Mutating a minibinder against a winged helix-turn-helix protein

The target is a winged helix-turn-helix domain-containing protein from Actinomycetota.

Target sequence: MLAIGRWSLDIDAHTFRIDDEPVSLTNIEFAIVELLMGHPDTVFSKRQVYELCWGEPYMVDDNTVTAHISKIRAKLRASGTDGYIRTVWGLGVKLAVPR

Starting binder sequence: GMRRLAREFERRVERAMEEAVRRAGGSKRLRRRLFERAYDYMLGEAVVMVKRYLREEHGFDIDEEESEKEFYTHFEILADIADNILERYMERYR

In silico complex, binder last:
Amino acid sequence: MLAIGRWSLDIDAHTFRIDDEPVSLTNIEFAIVELLMGHPDTVFSKRQVYELCWGEPYMVDDNTVTAHISKIRAKLRASGTDGYIRTVWGLGVKLAVPR
Amino acid sequence: GMRRLAREFERRVERAMEEAVRRAGGSKRLRRRLFERAYDYMLGEAVVMVKRYLREEHGFDIDEEESEKEFYTHFEILADIADNILERYMERYR
């Protein structure tokens, strides 16, 4: 169980919740959220996200990762927690919960 | 404008899925894998198409800080199209 801010992730049950309300994630979306929640405030390049979450060498451009992060943000918007996923200009993305 | 972009994208996703059907040669396991790869590829293409659209049609210079909201609004339209098509093909070719 990972818990950061209003988010909770049960890795064994493969469930993601915001304020204890379930949010449906695809397998890749779950892997990305797990990566970010496991390493808060750590910047991951899009190459790193791809290789860690898809489990394959980075053979695509950054657009696939951008697309999946965008889909995650869309699912977060109703809760107002889409800002937890921060773009670090020129470097990548990280999880950062505002105080 | 955006209706035309969405229609073009829809046709491209459908073509990609039909190509996956042809390449799978009736193999159910290969077909599912090819659908997933086509989907990932087409989501990446949606990013390119939206960025180009915003630059060419509206003069936006996309960067991650100023135009992120405008990008996501348009991208979600295309992503929903890709999702619906993937679901349709997965169901048709169960």

All structures and effects on binding described here are computed predictions, not measurements.

What does Asp40Leu do in the binder's second helix?

Prediction: Predicted affinity decreases sharply. Asp40 hydrogen-bonds to the target's Trp54 and His68 and packs against Thr64. Leucine is similar in size but cannot form those bonds, and the binder no longer has a reliable modelled position.

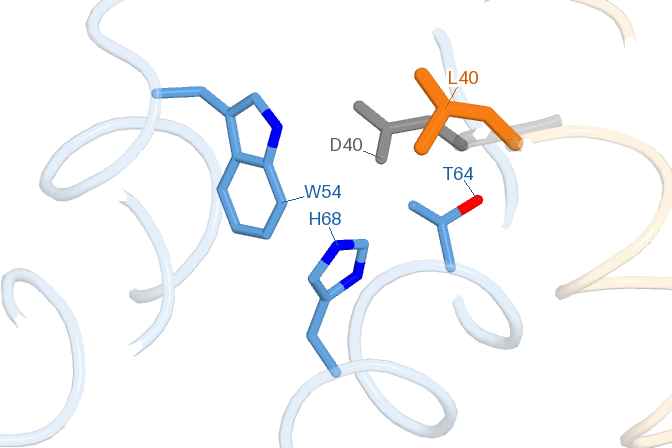
Asp40Leu beside target Trp54, Thr64 and His68, with the old side chain gray, the new one orange and target residues blue. Dashes in these pictures mark polar contacts in a single prediction; the text goes by what most predictions agree on, which may be fewer bonds.

What about Asp40Tyr at the same binder position?

Prediction: Again, predicted binding is greatly reduced, and the pose is uncertain. Tyrosine can hydrogen-bond, but its hydroxyl sits beyond a bulky ring. Both substitutions suggest that the target's Trp54 and His68 suit a short, polar partner.

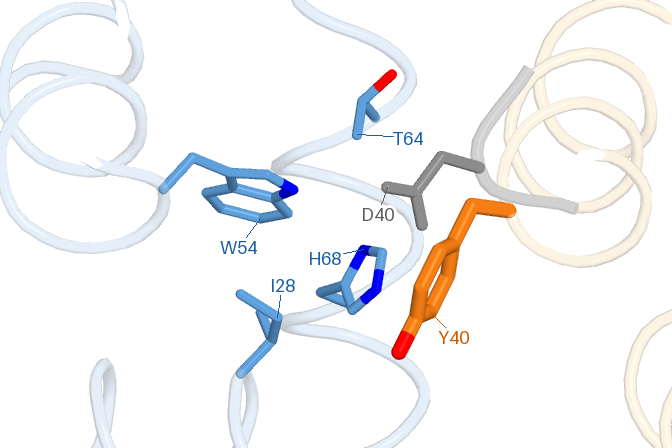
Asp40Tyr with target Ile28, Trp54, Thr64 and His68.

How does the binder fare with Arg37Glu in helix 2 and Glu76Val in helix 3?

Prediction: Predicted affinity decreases, with no dependable docking. Arg37 grazes the target's Glu56, which glutamate could repel. Glu76 packs on target Ala74 and forms a salt bridge with Arg77, which valine cannot keep. Either mutation could be responsible.

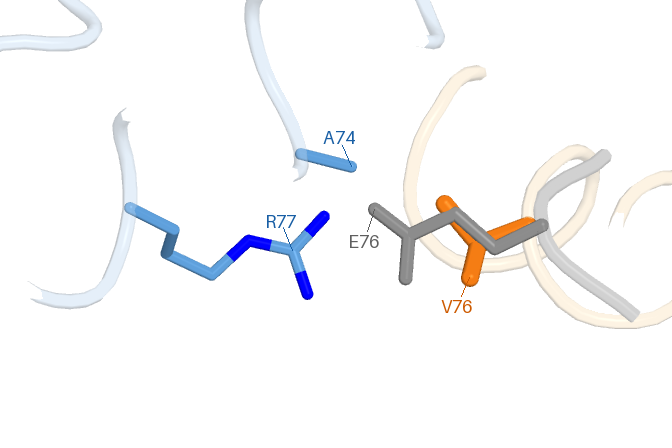
Glu76Val with target Ala74 and Arg77.

And with Arg37His plus Phe71Leu, in the same two helices?

Prediction: This design has reduced predicted binding and an unsettled pose. Histidine is shorter than arginine and usually neutral, so it may lose any attraction to target Glu56. Leucine offers less surface than Phe71, which rests on target Thr66. Their effects cannot be separated.

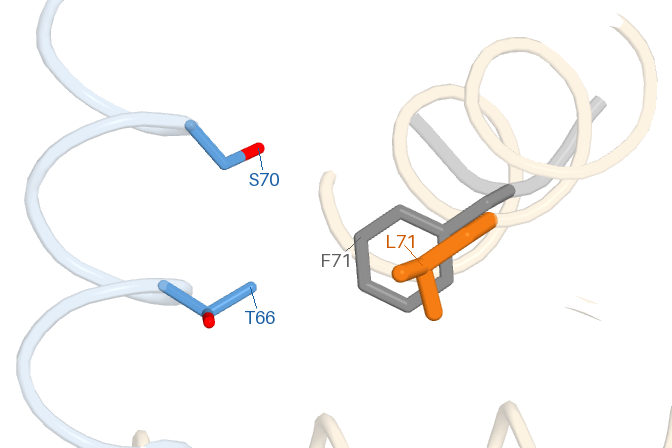
Phe71Leu with target Thr66 and Ser70.

What follows from Gly44Phe in the binder's second helix?

Prediction: A large decrease in predicted affinity. Gly44 lies just within reach of the target's Asn63, Thr64 and Ala67. With phenylalanine the binder cannot be placed with confidence, probably because the ring is too large for that gap.

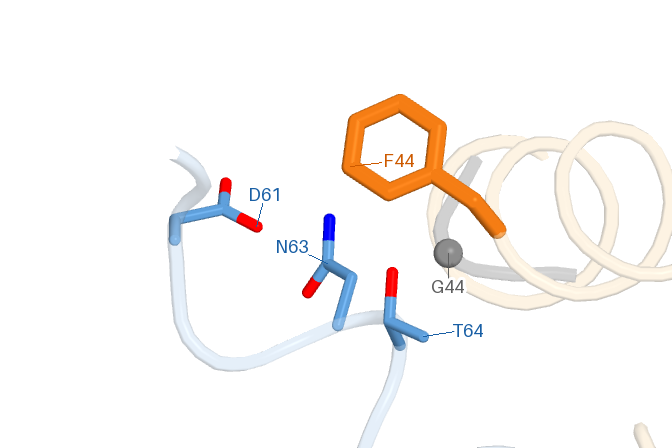
Gly44Phe with target Asp61, Asn63 and Thr64.

What if binder position 44 takes methionine, Gly44Met?

Prediction: Predicted binding is reduced, though less severely, and the arrangement remains doubtful. Methionine can bend where a ring cannot, but it still seems too long for the space facing target Asn63, Thr64 and Ala67.

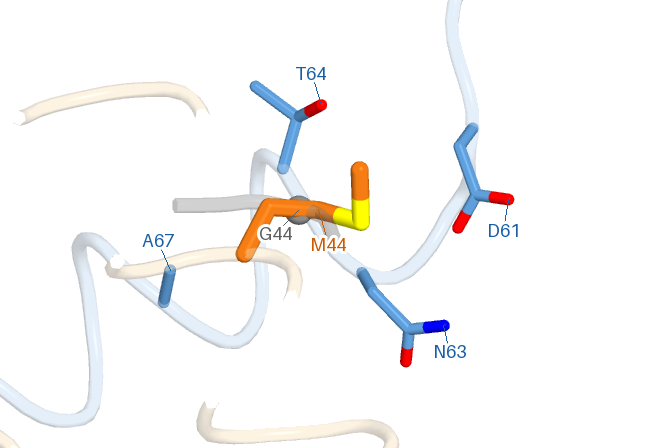
Gly44Met with target Asp61, Asn63, Thr64 and Ala67.

What is the effect of Tyr72Thr in the binder's third helix?

Prediction: Predicted binding is essentially unchanged. Tyr72 packs against the target's Ser70 and Arg73 and hydrogen-bonds to Arg73, whereas threonine only brushes Ser70 and Arg77. The tyrosine's contacts appear dispensable here, but with no gain, the starting sequence remains the working design.

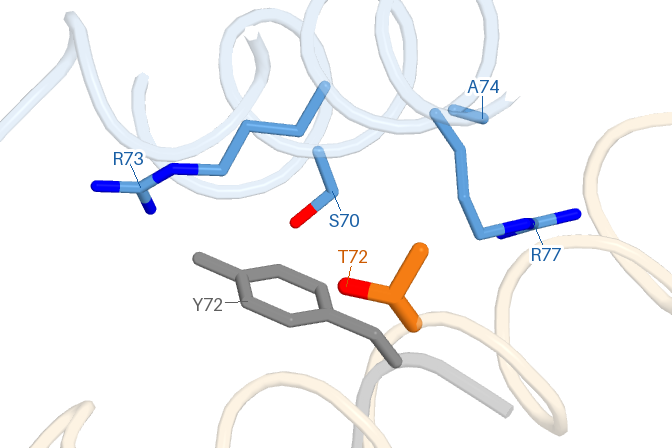
Tyr72Thr with target Ser70, Arg73, Ala74 and Arg77.

How does Val47His in helix 2 combine with Glu64Val in the binder's following loop?

Prediction: Predicted affinity decreases. Val47 nestles against target Asn63, Thr66 and Ala67, and Glu64 lies on target Trp89. No trustworthy pose emerges for the mutant. The larger, polar histidine may fit poorly in valine's place, although the loop mutation could also contribute.

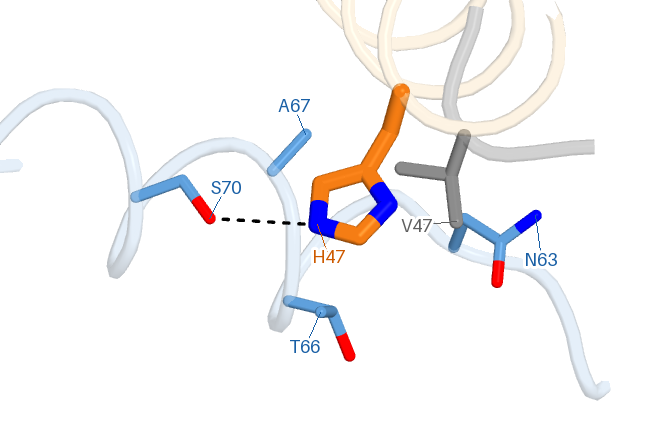
Val47His with target Asn63, Thr66, Ala67 and Ser70.

What happens with Tyr39Asp in binder helix 2 and Asp83Ser in helix 3?

Prediction: Predicted binding is strongly reduced, and the docking becomes uncertain. Both original residues hold the target's Lys71, Tyr39 by a hydrogen bond and Asp83 by a salt bridge. Serine lacks the charge, and the new aspartate may be too short to compensate, so the lysine plausibly loses both partners.

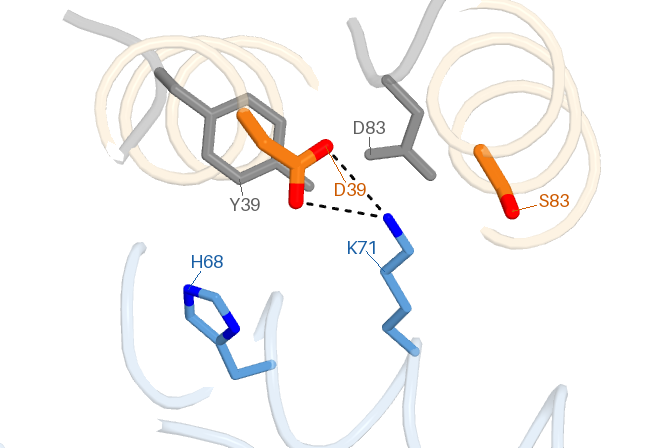
Tyr39Asp and Asp83Ser with target His68 and Lys71.

What comes of Leu43Arg in binder helix 2 with Glu65Gln in the loop?

Prediction: The pair brings a steep decrease in predicted affinity and leaves the binder's position unresolved. Leu43 packs on target Ala67 and His68, while Glu65 has no lasting target contact. Arginine is the likelier cause, since it puts positive charge into a packed site near target Lys71, but it is not tested alone.

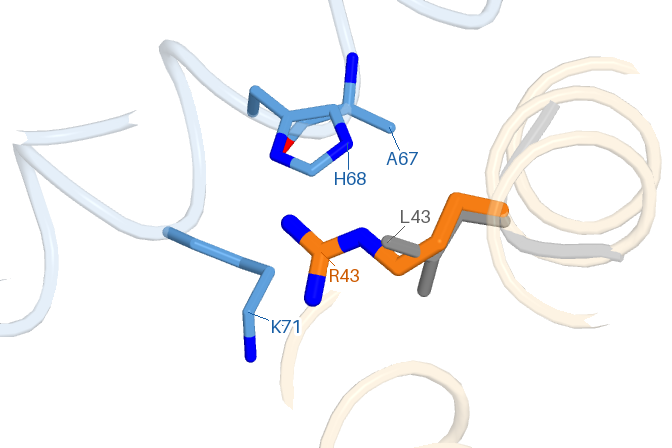
Leu43Arg, laid onto the earlier design's pose, with target Ala67, His68 and Lys71.

How does the binder respond to Gly44Ala in helix 2 and Glu66Asp in the loop?

Prediction: Predicted affinity increases. Ala44 packs on the target's Asn63, which glycine only grazes, while position 66 makes no steady target contact before or after. A methyl group may fill a gap too small for methionine or phenylalanine, and alanine also favors helices, though Asp66 may share the credit. Both mutations enter the working design.

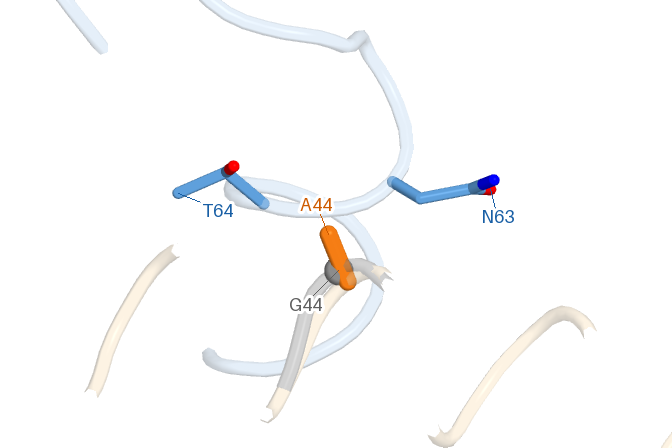
Gly44Ala with target Asn63 and Thr64.

What do Leu43Lys and Phe75Met do in the binder's second and third helices?

Prediction: Predicted binding is much reduced, with no convincing placement. Leu43 and Phe75 both cover the target's Ala67, with Leu43 also touching His68 and Phe75 touching Ser70. Adding a charge and trading a flat ring for a flexible chain may together disrupt this hydrophobic patch.

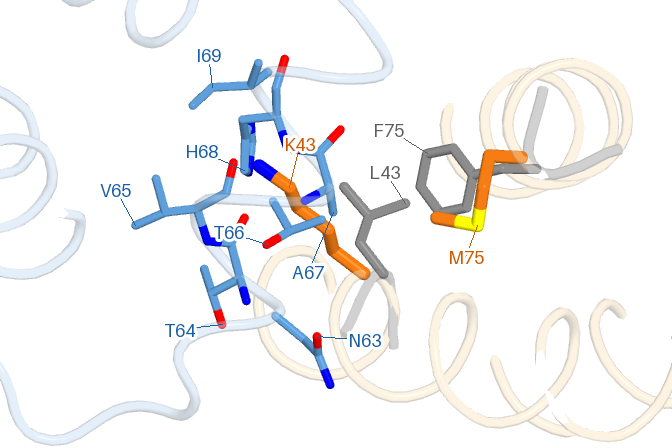
Leu43Lys and Phe75Met, laid onto the earlier design's pose, with target residues Asn63 through Ile69.

What about Lys51His, further along binder helix 2?

Prediction: Predicted affinity decreases. Lys51 skims the target's Asn63, and histidine makes no consistent target contact. Lysine's reach or charge may help, but so faint a contact does not fully explain the result.

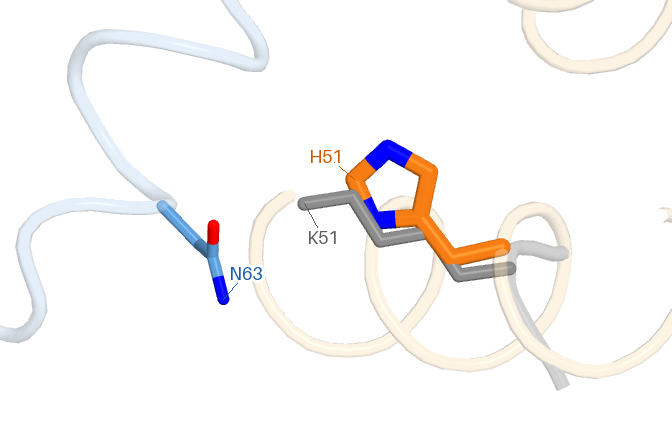
Lys51His with target Asn63.

Where does Leu43Phe in binder helix 2, paired with Ala79Gly in helix 3, lead?

Prediction: To a large decrease in predicted affinity, with the pose in doubt. Phenylalanine stays hydrophobic but may crowd target Ala67 and His68, where leucine fits. Glycine removes the methyl group that Ala79 sets against target Lys71 and may loosen the helix. Either could account for the loss.

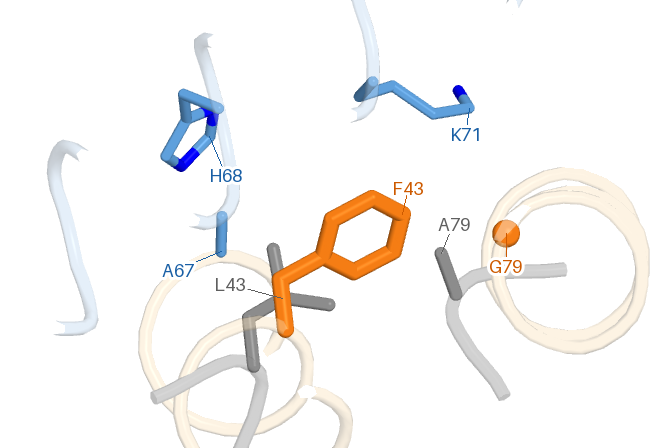
Leu43Phe and Ala79Gly with target Ala67, His68 and Lys71.

What does Ser67Asp do in the binder's loop?

Prediction: Predicted binding is improved. Ser67 has no regular target partner, but aspartate packs against target Arg73, forms a salt bridge with it, and hydrogen-bonds to the backbone and side chain of target Thr87. Binder Glu68 loses its own bridge to Arg73, so the gain may reflect a better-placed negative charge. The working design takes on Asp67.

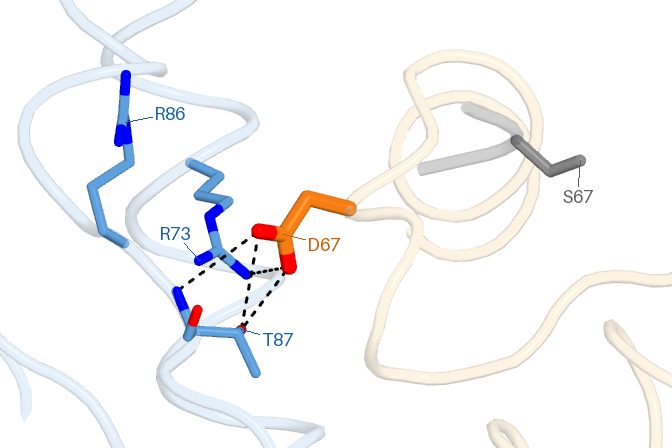
Ser67Asp, with the old binder laid onto the new pose, beside target Arg73, Arg86 and Thr87.

How does Glu70Pro fare near the start of the binder's third helix?

Prediction: Predicted affinity increases. Neither residue steadily touches the target. Elsewhere, binder Asp67 loses a hydrogen bond to target Thr87, and binder Tyr72 loses its packing on target Arg73 and a hydrogen bond to target Asp82. The contacts do not explain the gain; proline may stiffen the junction of loop and helix. Pro70 is carried forward.

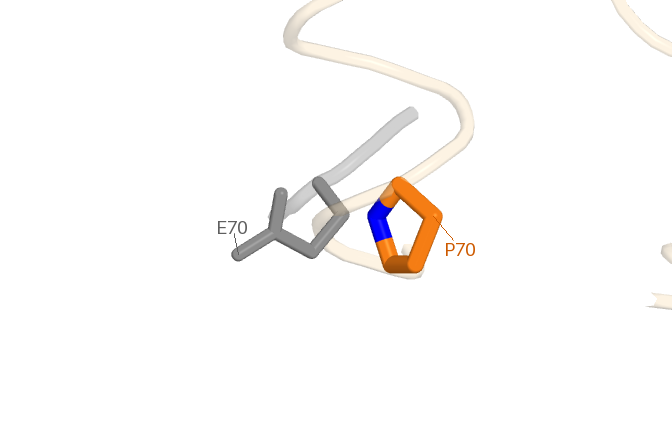
Glu70Pro, with no target residue close enough to be drawn.

What results from Tyr72Leu and Glu76His, both in binder helix 3?

Prediction: Predicted binding is heavily reduced. Tyr72 now rests on target Arg77, whereas leucine packs on Ser70 and Arg73. His76 loses glutamate's salt bridge to target Arg77 and only skims Ala74. New packing of binder Glu65 on target Thr87, and of binder Phe75 and Ala79 on target Lys71, does not compensate. Since position 72 tolerates threonine in the starting design, the lost bridge is the likelier, though unproven, cause.

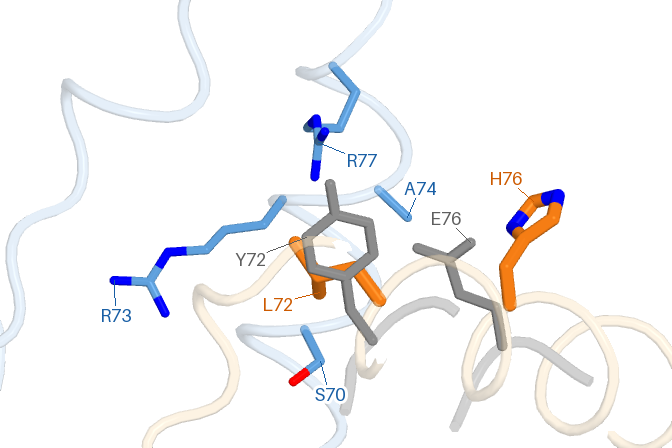
Tyr72Leu and Glu76His with target Ser70, Arg73, Ala74 and Arg77.

What is the effect of Asp63Glu in the binder's loop?

Prediction: Predicted affinity holds about steady. Both side chains carry the same charge and only lightly touch the target's Trp89, so the extra length seems to add little. The working design keeps Asp63.

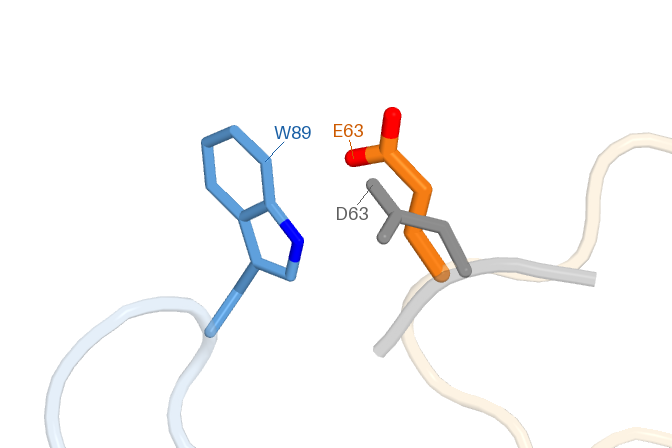
Asp63Glu with target Trp89.

The best design overall carries Gly44Ala, Glu66Asp, Ser67Asp and Glu70Pro. Its predicted binding is greatly improved over the start, and its interface is modelled with confidence.

Final binder sequence: GMRRLAREFERRVERAMEEAVRRAGGSKRLRRRLFERAYDYMLAEAVVMVKRYLREEHGFDIDEEDDEKPFYTHFEILADIADNILERYMERYR

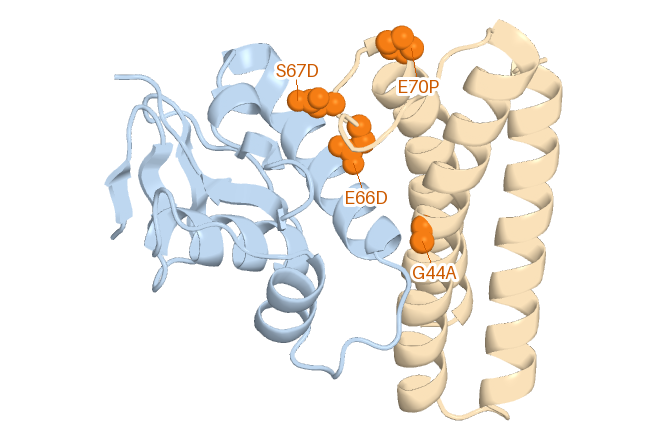
The final complex, with the target pale blue, the binder pale orange and side chains that differ from the start as orange spheres.

The predictions favor a close fit along the target helix bearing Asn63, Ala67 and His68. Binder Leu43, Val47 and Phe75 supply hydrophobic cover around target Ala67, and small Ala44 packs on target Asn63. Binder position 40 appears to need a short, polar side chain, with aspartate bonding to target Trp54 and His68.

Around this core, the predictions favor complementary charges. In the final model, binder Asp83 pairs with target Lys71, binder Glu76 with target Arg77, and binder Arg37 with target Glu56. In the binder's loop, Asp66 now makes the salt bridge to target Arg73 while Asp67 packs against it. Proline is favored at binder position 70, and positions 63 and 72 allow some variation.

The predictions argue against leucine or tyrosine at binder position 40, large side chains at 44 and histidine at 51. On weaker evidence from paired mutations, they also discourage charge or extra bulk at 43 and 47, and removing the binder's partners for target Lys71 and Arg77.